The target, a bacterial pyridoxamine 5'-phosphate oxidase putative domain-containing protein (possibly one domain of it): MSINLTSRMSNWISELGLHIATATKNGFPTVIVANSSKVEGDLIIVSLKPNQIKQIENNILENSYVAAAPGQLGAVRAPYQFKGFAKLKDSNLEIKVEEIYCTRPGAEARMRLDTLGYEGMKEYDEIRWNDNPPSNT

The starting binder, a nanobody: EVQLVESGGGLVQPGGSLRLSCAASGRTISELSFGWFRQAPGQEREFVALIFQVNDYRDYSDSAKGRFTISRDNAKNTVYLQMNSLKPEDTGVYFCAAWRRGHPSDLYWGQGTQVTVSS

Structure prediction before any mutation:
């Protein structure tokens, strides 16, 4: 199911860059740090340098499912991890987002934000301006 | 190559206001994103507010939202934190930090300015 990202997610991705984890079919990981990203709907589009493409291209061919998280700002992190199917297209890695997790510590850890739906995620973003967990209703 | 100098801290009573300044040199602030952080004695440094280079997008910690406002003045190459309705728990050293978009690990830090909220 495709998941459109919120504007807050897009801003954090664009501003903080992305750490992208790829793996071989046997699970051997490689992480790259991408400094140029944008969001179009449910796609994260990452511009890569040639050496970064070389580092991950075989992984993507063997195992297209990747995880991505925005960078960390001192002790503050954007509270998201994105997972999805990636493909290389020219010098871009295109990640079609399938899952969005909360990465805040505590009770919200590993909460599936995408299960709230797009409007639910927008509402969650407004509540979490204060960095408090949402109320159960 | 970016230098940040905070000012505007001081002693203030609960309910009072202060405006912190972060004067930047070495690079125009229009090329940077900024954040304010604070550290109380015996505590870890905590996030207060940020303003992104792109779209002037602003975000705040729970304790700051509704009371503090981050802003920038490109003509003065300065970023501000307006702090209203100050509480004793706001006491600490306030640091300005800057980074280039996409490079949040490469922070430039100011020296900090002391804010003390006490009756």
């Amino acid at each position: 199911m495709s998941i459109n990202l919120t504007s807050r997610m897009s801003n954090w991705i664009s501003e903080l860059g992305l750490h992208i984890a790829t793996a071989t079919k046997n699970g051997f990981p490689t992480v790259i740090v991408a400094n140029s990203s944008k969001v179009e709907g449910d796609l994260i589009i990452v511009s890569l340098k040639p050496n970064q493409i070389k580092q991950i291209e075989n992984n993507i061919l063997e195992n297209s499912y990747v995880a991505a998280a925005p960078g960390q700002l001192g002790a503050v992190r954007a509270p998201y991890q994105f997972k999805g199917f990636a493909k290389l297209k020219d010098s871009n890695l295109e990640i079609k987002v399938e899952e969005i997790y909360c990465t805040r510590p505590g009770a919200e850890a590993r909460m599936r934000l995408d299960t709230l739906g797009y409007e639910g995620m927008k509402e969650y973003d407004e509540i979490r301006w204060n960095d408090n967990p949402p109320s159960n209703t | 190559e970016v230098q940040l100098v905070e000012s505007g801290g001081g002693l203030v009573q609960p309910g009072g206001s202060l405006r912190l300044s972060c004067a930047a040199s070495g690079r125009t602030i229009s090329e940077l994103s900024f954040g304010w952080f604070r550290q109380a004695p015996g505590q870890e440094r905590e996030f207060v507010a940020l303003i992104f280079q792109v779209n002037d997008y602003r975000d705040y910690s729970d304790s700051a939202k509704g009371r503090f406002t981050i802003s920038r003045d490109n003509a003065k190459n300065t970023v501000y934190l307006q702090m209203n309705s100050l509480k004793p728990e706001d006491t600490g050293v306030y640091f300005c930090a800057a980074w280039r978009r996409g490079h949040p690990s490469d922070l430039y830090w100011g020296q900090g300015t002391q804010v003390t909220v006490s009756s």

The site joins a helical face of the target (Arg8, Asn11, Trp12, Ser14, Glu15, Leu16) with loop residues including Asn35, Leu73 and Val76. The binder meets it with its CDR loops and part of its framework. Numbering is sequential along each chain, not by an antibody scheme.

All structures and outcomes here are computed rather than measured, and real binding may differ. Each step is made on the running best and compared with it.

## Step 1: Position 57

What does Tyr57→Phe do in the binder's CDR2?

It is predicted to impair binding. Tyr57 rests against target Asn11, whereas the variant cannot be placed reliably. Phenylalanine keeps the ring and lacks only the hydroxyl, which suggests that a polar tip suits this spot.

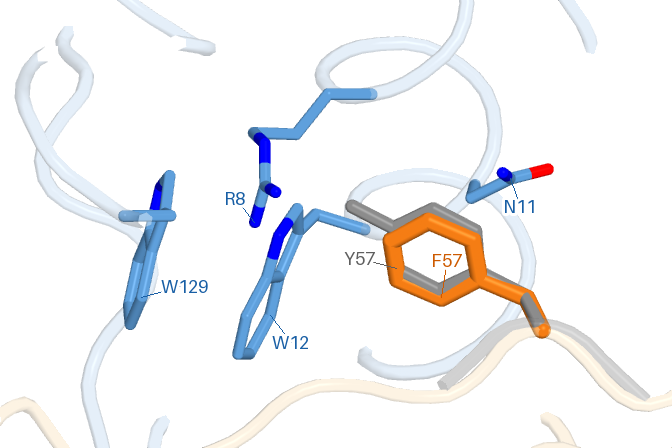
Tyr57→Phe, with the old side chain gray, the new one orange, and target Arg8, Asn11, Trp12 and Trp129 blue. These views use one predicted model apiece and draw its polar contacts as dashes; the text goes by what most predictions agree on, which may be fewer bonds.

## Step 2: Position 52

How does Phe52→Leu, also in CDR2, fare?

The design ranks far worse. Phe52 lies across target Asn11, Trp12 and Glu15, and with leucine no clear binding arrangement emerges. A smaller, branched side chain probably cannot cover the helix as the flat ring does.

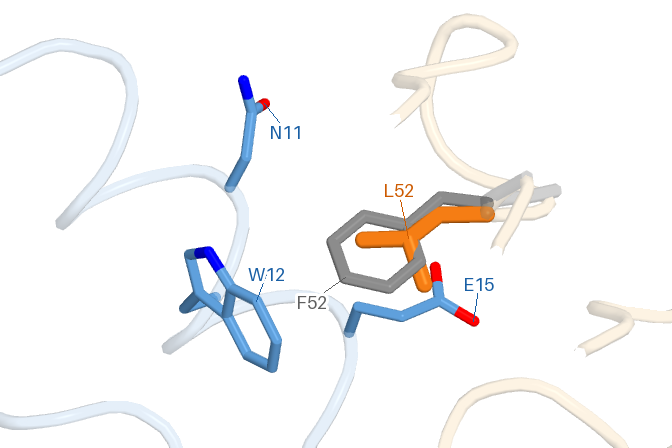
Phe52→Leu, overlaid on the earlier design's pose, with target Asn11, Trp12 and Glu15.

## Step 3: Positions 56 and 57

What if Tyr57→Phe comes with its CDR2 neighbour Asp56→Asn?

The pair is predicted to bind more weakly. Asp56 has no lasting contact to lose, and the variant's placement is uncertain. As in step 1, the missing hydroxyl on the ring beside target Asn11 may be responsible.

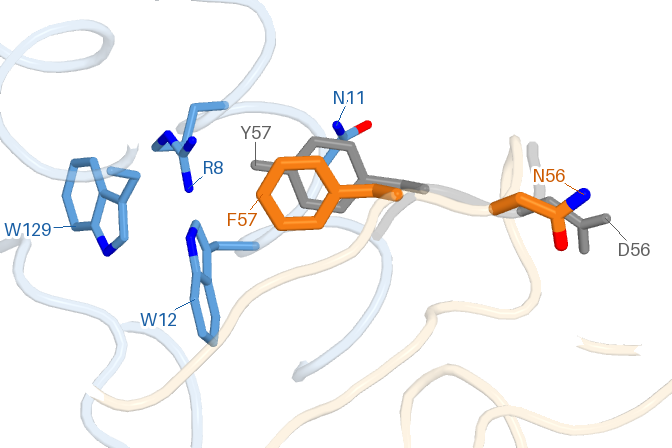
Tyr57→Phe and Asp56→Asn, with target Arg8, Asn11, Trp12 and Trp129.

## Step 4: Positions 33 and 107

What follows from Ser33→Phe in CDR1 and Leu107→Phe in CDR3?

Predicted binding is much weaker. Ser33 hydrogen-bonds to target Glu15, and Leu107 touches target Leu73. Phenylalanine cannot make that bond, and either ring might crowd the interface, but the variant has no dependable structure to show this.

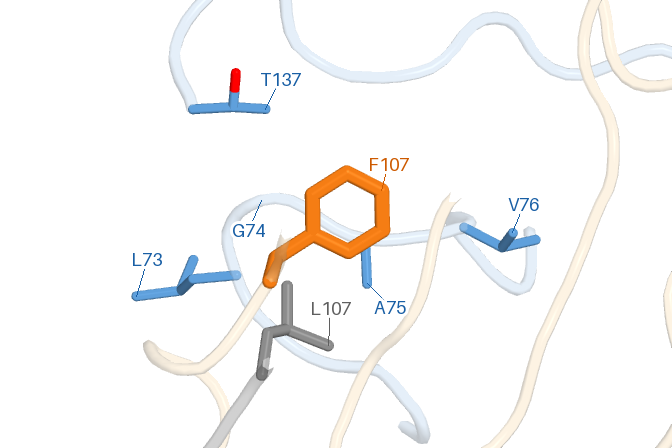
Leu107→Phe, with target Leu73, Gly74, Ala75 and Val76.

## Step 5: Position 101

How does Arg101→Ser in CDR3 compare?

It ranks about the same, and the starting design remains the running best. Arginine hydrogen-bonds to target Ser14 and leans on target Glu15, while serine hydrogen-bonds to that glutamate. Binder Phe47 also gains contact with target Trp129, so gains and losses may cancel.

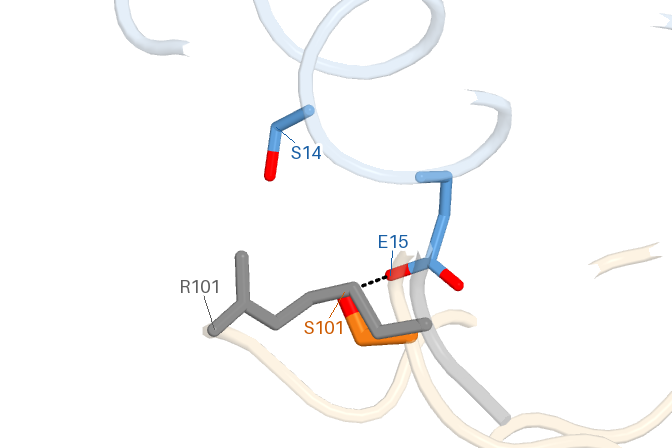
Arg101→Ser, with target Ser14 and Glu15.

## Step 6: Positions 56 and 103

What comes of Asp56→Asn in CDR2 with His103→Tyr in CDR3?

This design is predicted to bind more tightly and becomes the running best, carrying both changes forward. The contacts do not explain why: position 56 still has no steady partner, and tyrosine meets target Asn35 as histidine did. The larger ring may cover that amide better, but neither change can be credited alone.

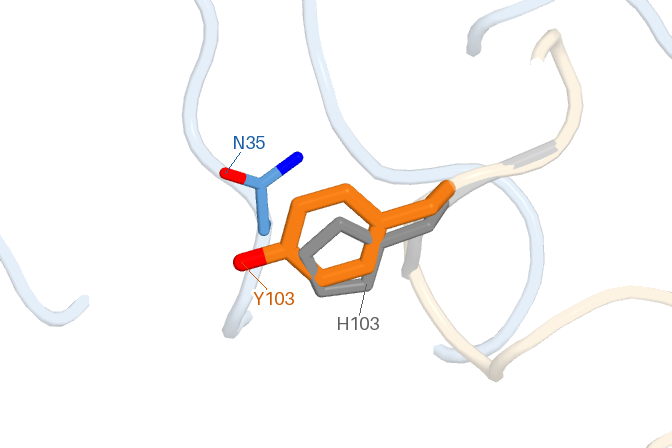
His103→Tyr, with target Asn35.

## Step 7: Positions 57 and 101

How do Tyr57→Met in CDR2 and Arg101→Thr in CDR3 act together?

They are predicted to impair binding severely, and the binder's position becomes unclear. Gone are the ring against target Asn11 and the long side chain reaching target Ser14 and Glu15. Steps 1 and 5 make position 57 the likelier cause, though branched threonine need not behave like serine.

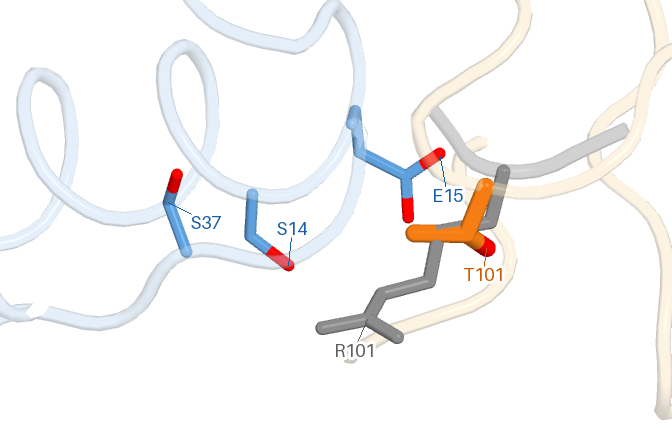
Arg101→Thr, with target Ser14, Glu15 and Ser37.

## Step 8: Position 103

What is the effect of Tyr103→Arg in CDR3?

The variant ranks far worse. Tyrosine sits against target Asn35, while arginine only grazes target Glu15. Binder Gly102 loses its backbone hydrogen bond to target Asn35, and binder Leu50 leaves target Leu73. A flexible, charged chain seems to support this loop less well than a ring.

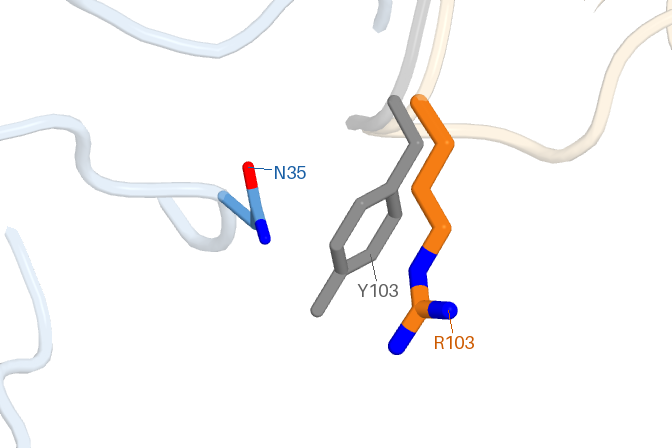
Tyr103→Arg, with target Asn35.

## Step 9: Position 59

What does Asp59→Glu do in CDR2?

It is predicted to improve binding and joins the running best. Both acids form a salt bridge with target Arg8 and touch target Trp12. Glutamate gives up a hydrogen bond to that tryptophan but reaches target Trp129, while binder Phe37 loses contact with target Val76. The extra methylene plausibly adds enough packing to outweigh these losses.

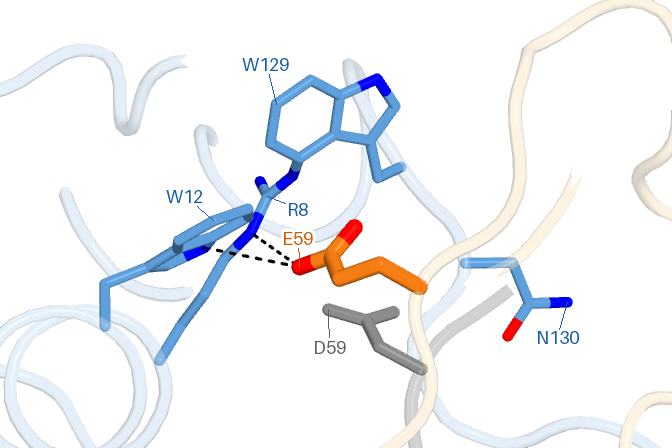
Asp59→Glu, with target Arg8, Trp12, Trp129 and Asn130.

## Step 10: Positions 52 and 58

How does CDR2 respond to Phe52→Tyr and Arg58→Leu?

The design is predicted to bind far more weakly, with no trustworthy placement. Arg58 makes no steady contact, whereas Phe52 covers target Asn11, Trp12 and Glu15. There may be no room for a hydroxyl there, although an indirect effect of Leu58 is also possible.

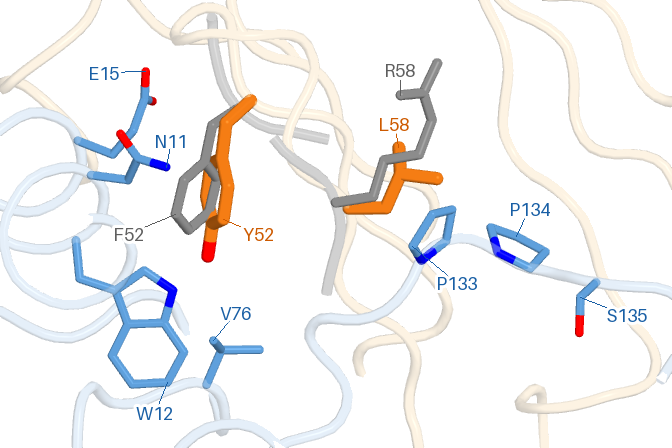
Phe52→Tyr and Arg58→Leu, with target residues including Asn11, Trp12 and Glu15.

## Step 11: Position 104

Where does Pro104→Ile in CDR3 rank?

It ranks far worse. Isoleucine keeps proline's contacts with target Leu16, Gly71 and Gln72 but misses target Leu73. Binder Trp99 stops packing against target Glu15, and binder Gly102 loses its bond to target Asn35. A new hydrogen bond from binder Asp62 to target Asn132 does not compensate. Proline's rigidity probably holds CDR3 in shape.

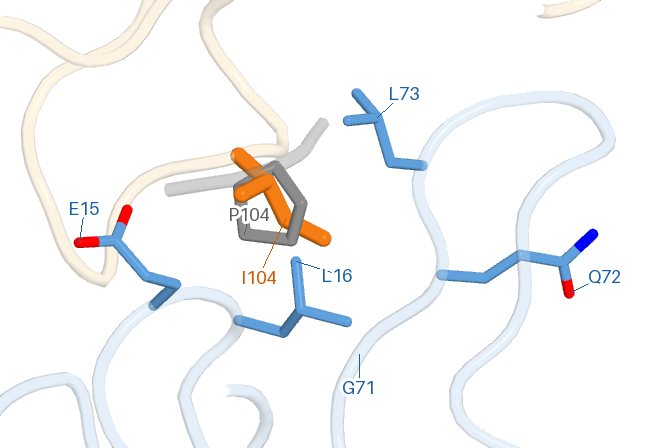
Pro104→Ile, with target Glu15, Leu16, Gly71, Gln72 and Leu73.

## Step 12: Positions 59 and 103

What happens with Glu59→Asp in CDR2 and Tyr103→Gly in CDR3?

Predicted binding falls sharply, and the complex is too uncertain to read. One change shortens the acid that reaches target Trp129, undoing step 9, and the other removes the ring beside target Asn35. Both may contribute.

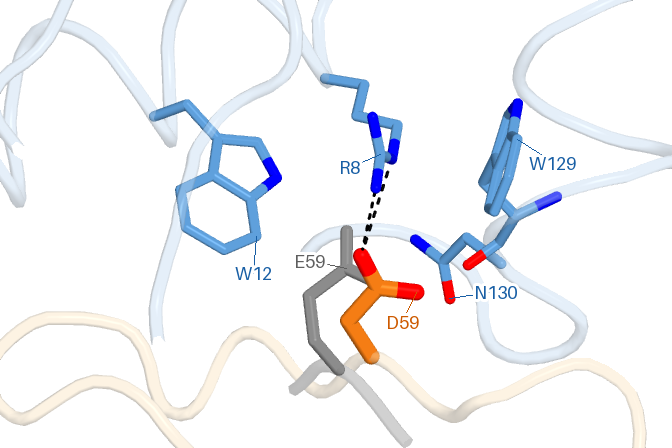
Glu59→Asp, with target Arg8, Trp12, Trp129 and Asn130.

## Step 13: Positions 58 and 103

What if Tyr103→Gly is paired with Arg58→Thr in CDR2?

This pair ranks far worse. Neither residue at 58 holds the target, and glycine only brushes target Asn35 and its surroundings. The binder shifts, gaining contacts with target Arg8, Asn11 and Ala75 but losing others with target Glu15, Leu73 and Val76. The missing ring may let it slide, though that change is not isolated.

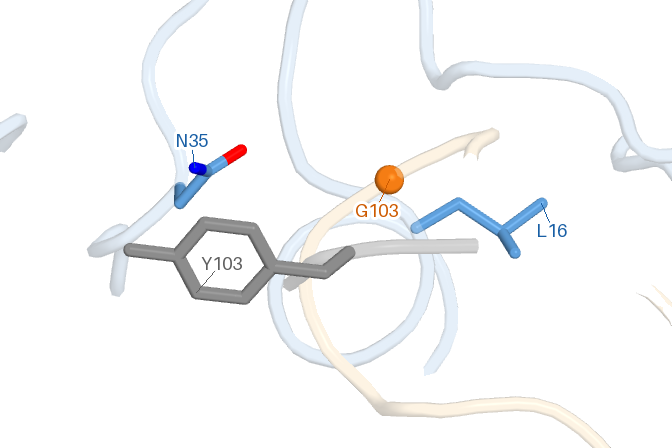
Tyr103→Gly, with target Leu16 and Asn35.

## Step 14: Positions 58 and 59

How do Arg58→Thr and Glu59→Asp fare together in CDR2?

They are predicted to impair binding greatly. Aspartate keeps the salt bridge to target Arg8 and regains its bond to target Trp12, but loses target Trp129. Contacts elsewhere with target Glu15, Gly71 and Leu73 also disappear. Reversing step 9 probably explains part of the drop, and Thr58, still without a steady partner, may act indirectly.

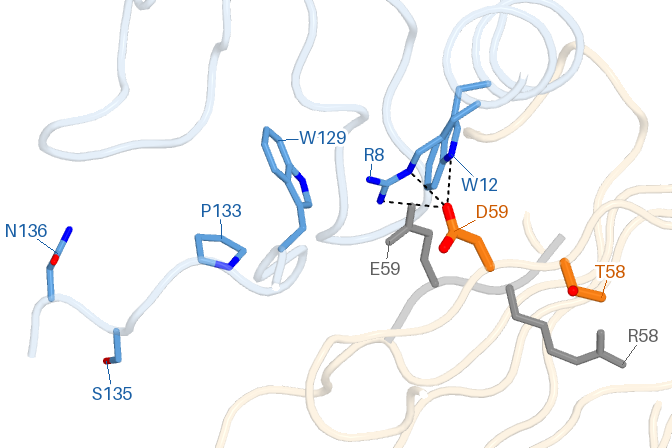
Glu59→Asp and Arg58→Thr, with target residues including Arg8, Trp12 and Trp129.

## Step 15: Positions 52 and 59

What results from Phe52→Leu with Glu59→Asp in CDR2?

The design ranks far worse and has no well-defined fit. It gives up both the ring on the target helix and the reach to target Trp129, in line with steps 2 and 9.

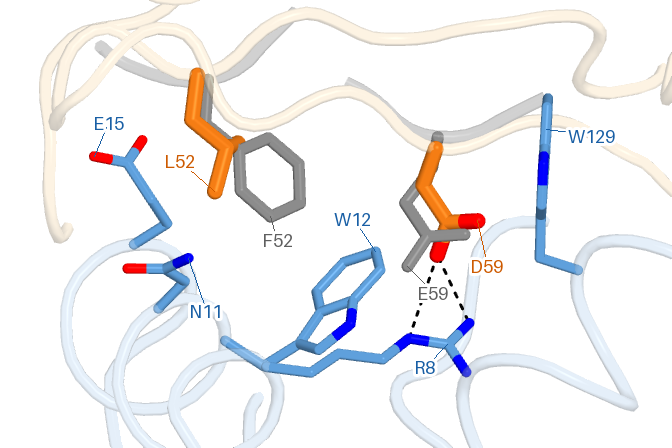
Glu59→Asp and Phe52→Leu, with target Arg8, Asn11, Trp12, Glu15 and Trp129.

## What the target wants

The overall best is the design from step 9: EVQLVESGGGLVQPGGSLRLSCAASGRTISELSFGWFRQAPGQEREFVALIFQVNNYREYSDSAKGRFTISRDNAKNTVYLQMNSLKPEDTGVYFCAAWRRGYPSDLYWGQGTQVTVSS

With Asp56→Asn, Asp59→Glu and His103→Tyr, it ranks far better than the start, and its interface is predicted with moderate confidence.

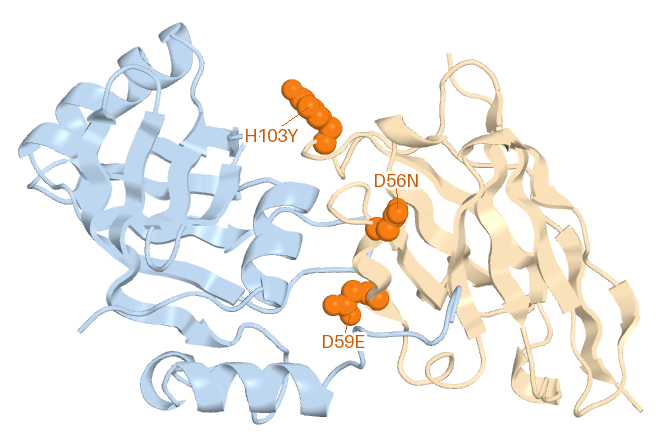
The final complex, with the target pale blue, the binder pale orange and the changed side chains as orange spheres.

Along the target helix, the predictions favor phenylalanine at binder position 52, tyrosine at 57, and glutamate at 59, which pairs with target Arg8 while reaching target Trp12 and Trp129. In CDR3 they favor an aromatic ring at 103 against target Asn35, followed by proline at 104.

In the modelled interface, binder Ser33, Trp99 and the backbones of Gln53 and Gly102 hydrogen-bond to target Glu15, while binder Phe37, Leu50, Trp99, Pro104 and Leu107 surround target Leu73. Most of these are not tested individually. Binder position 101 accepts serine about as well as arginine.

The predictions argue against leucine at binder position 52, phenylalanine at 57, arginine at 103 and isoleucine at 104. Glycine at 103, phenylalanines at 33 and 107, and replacements of Arg58 also look risky, though they appear only alongside other changes.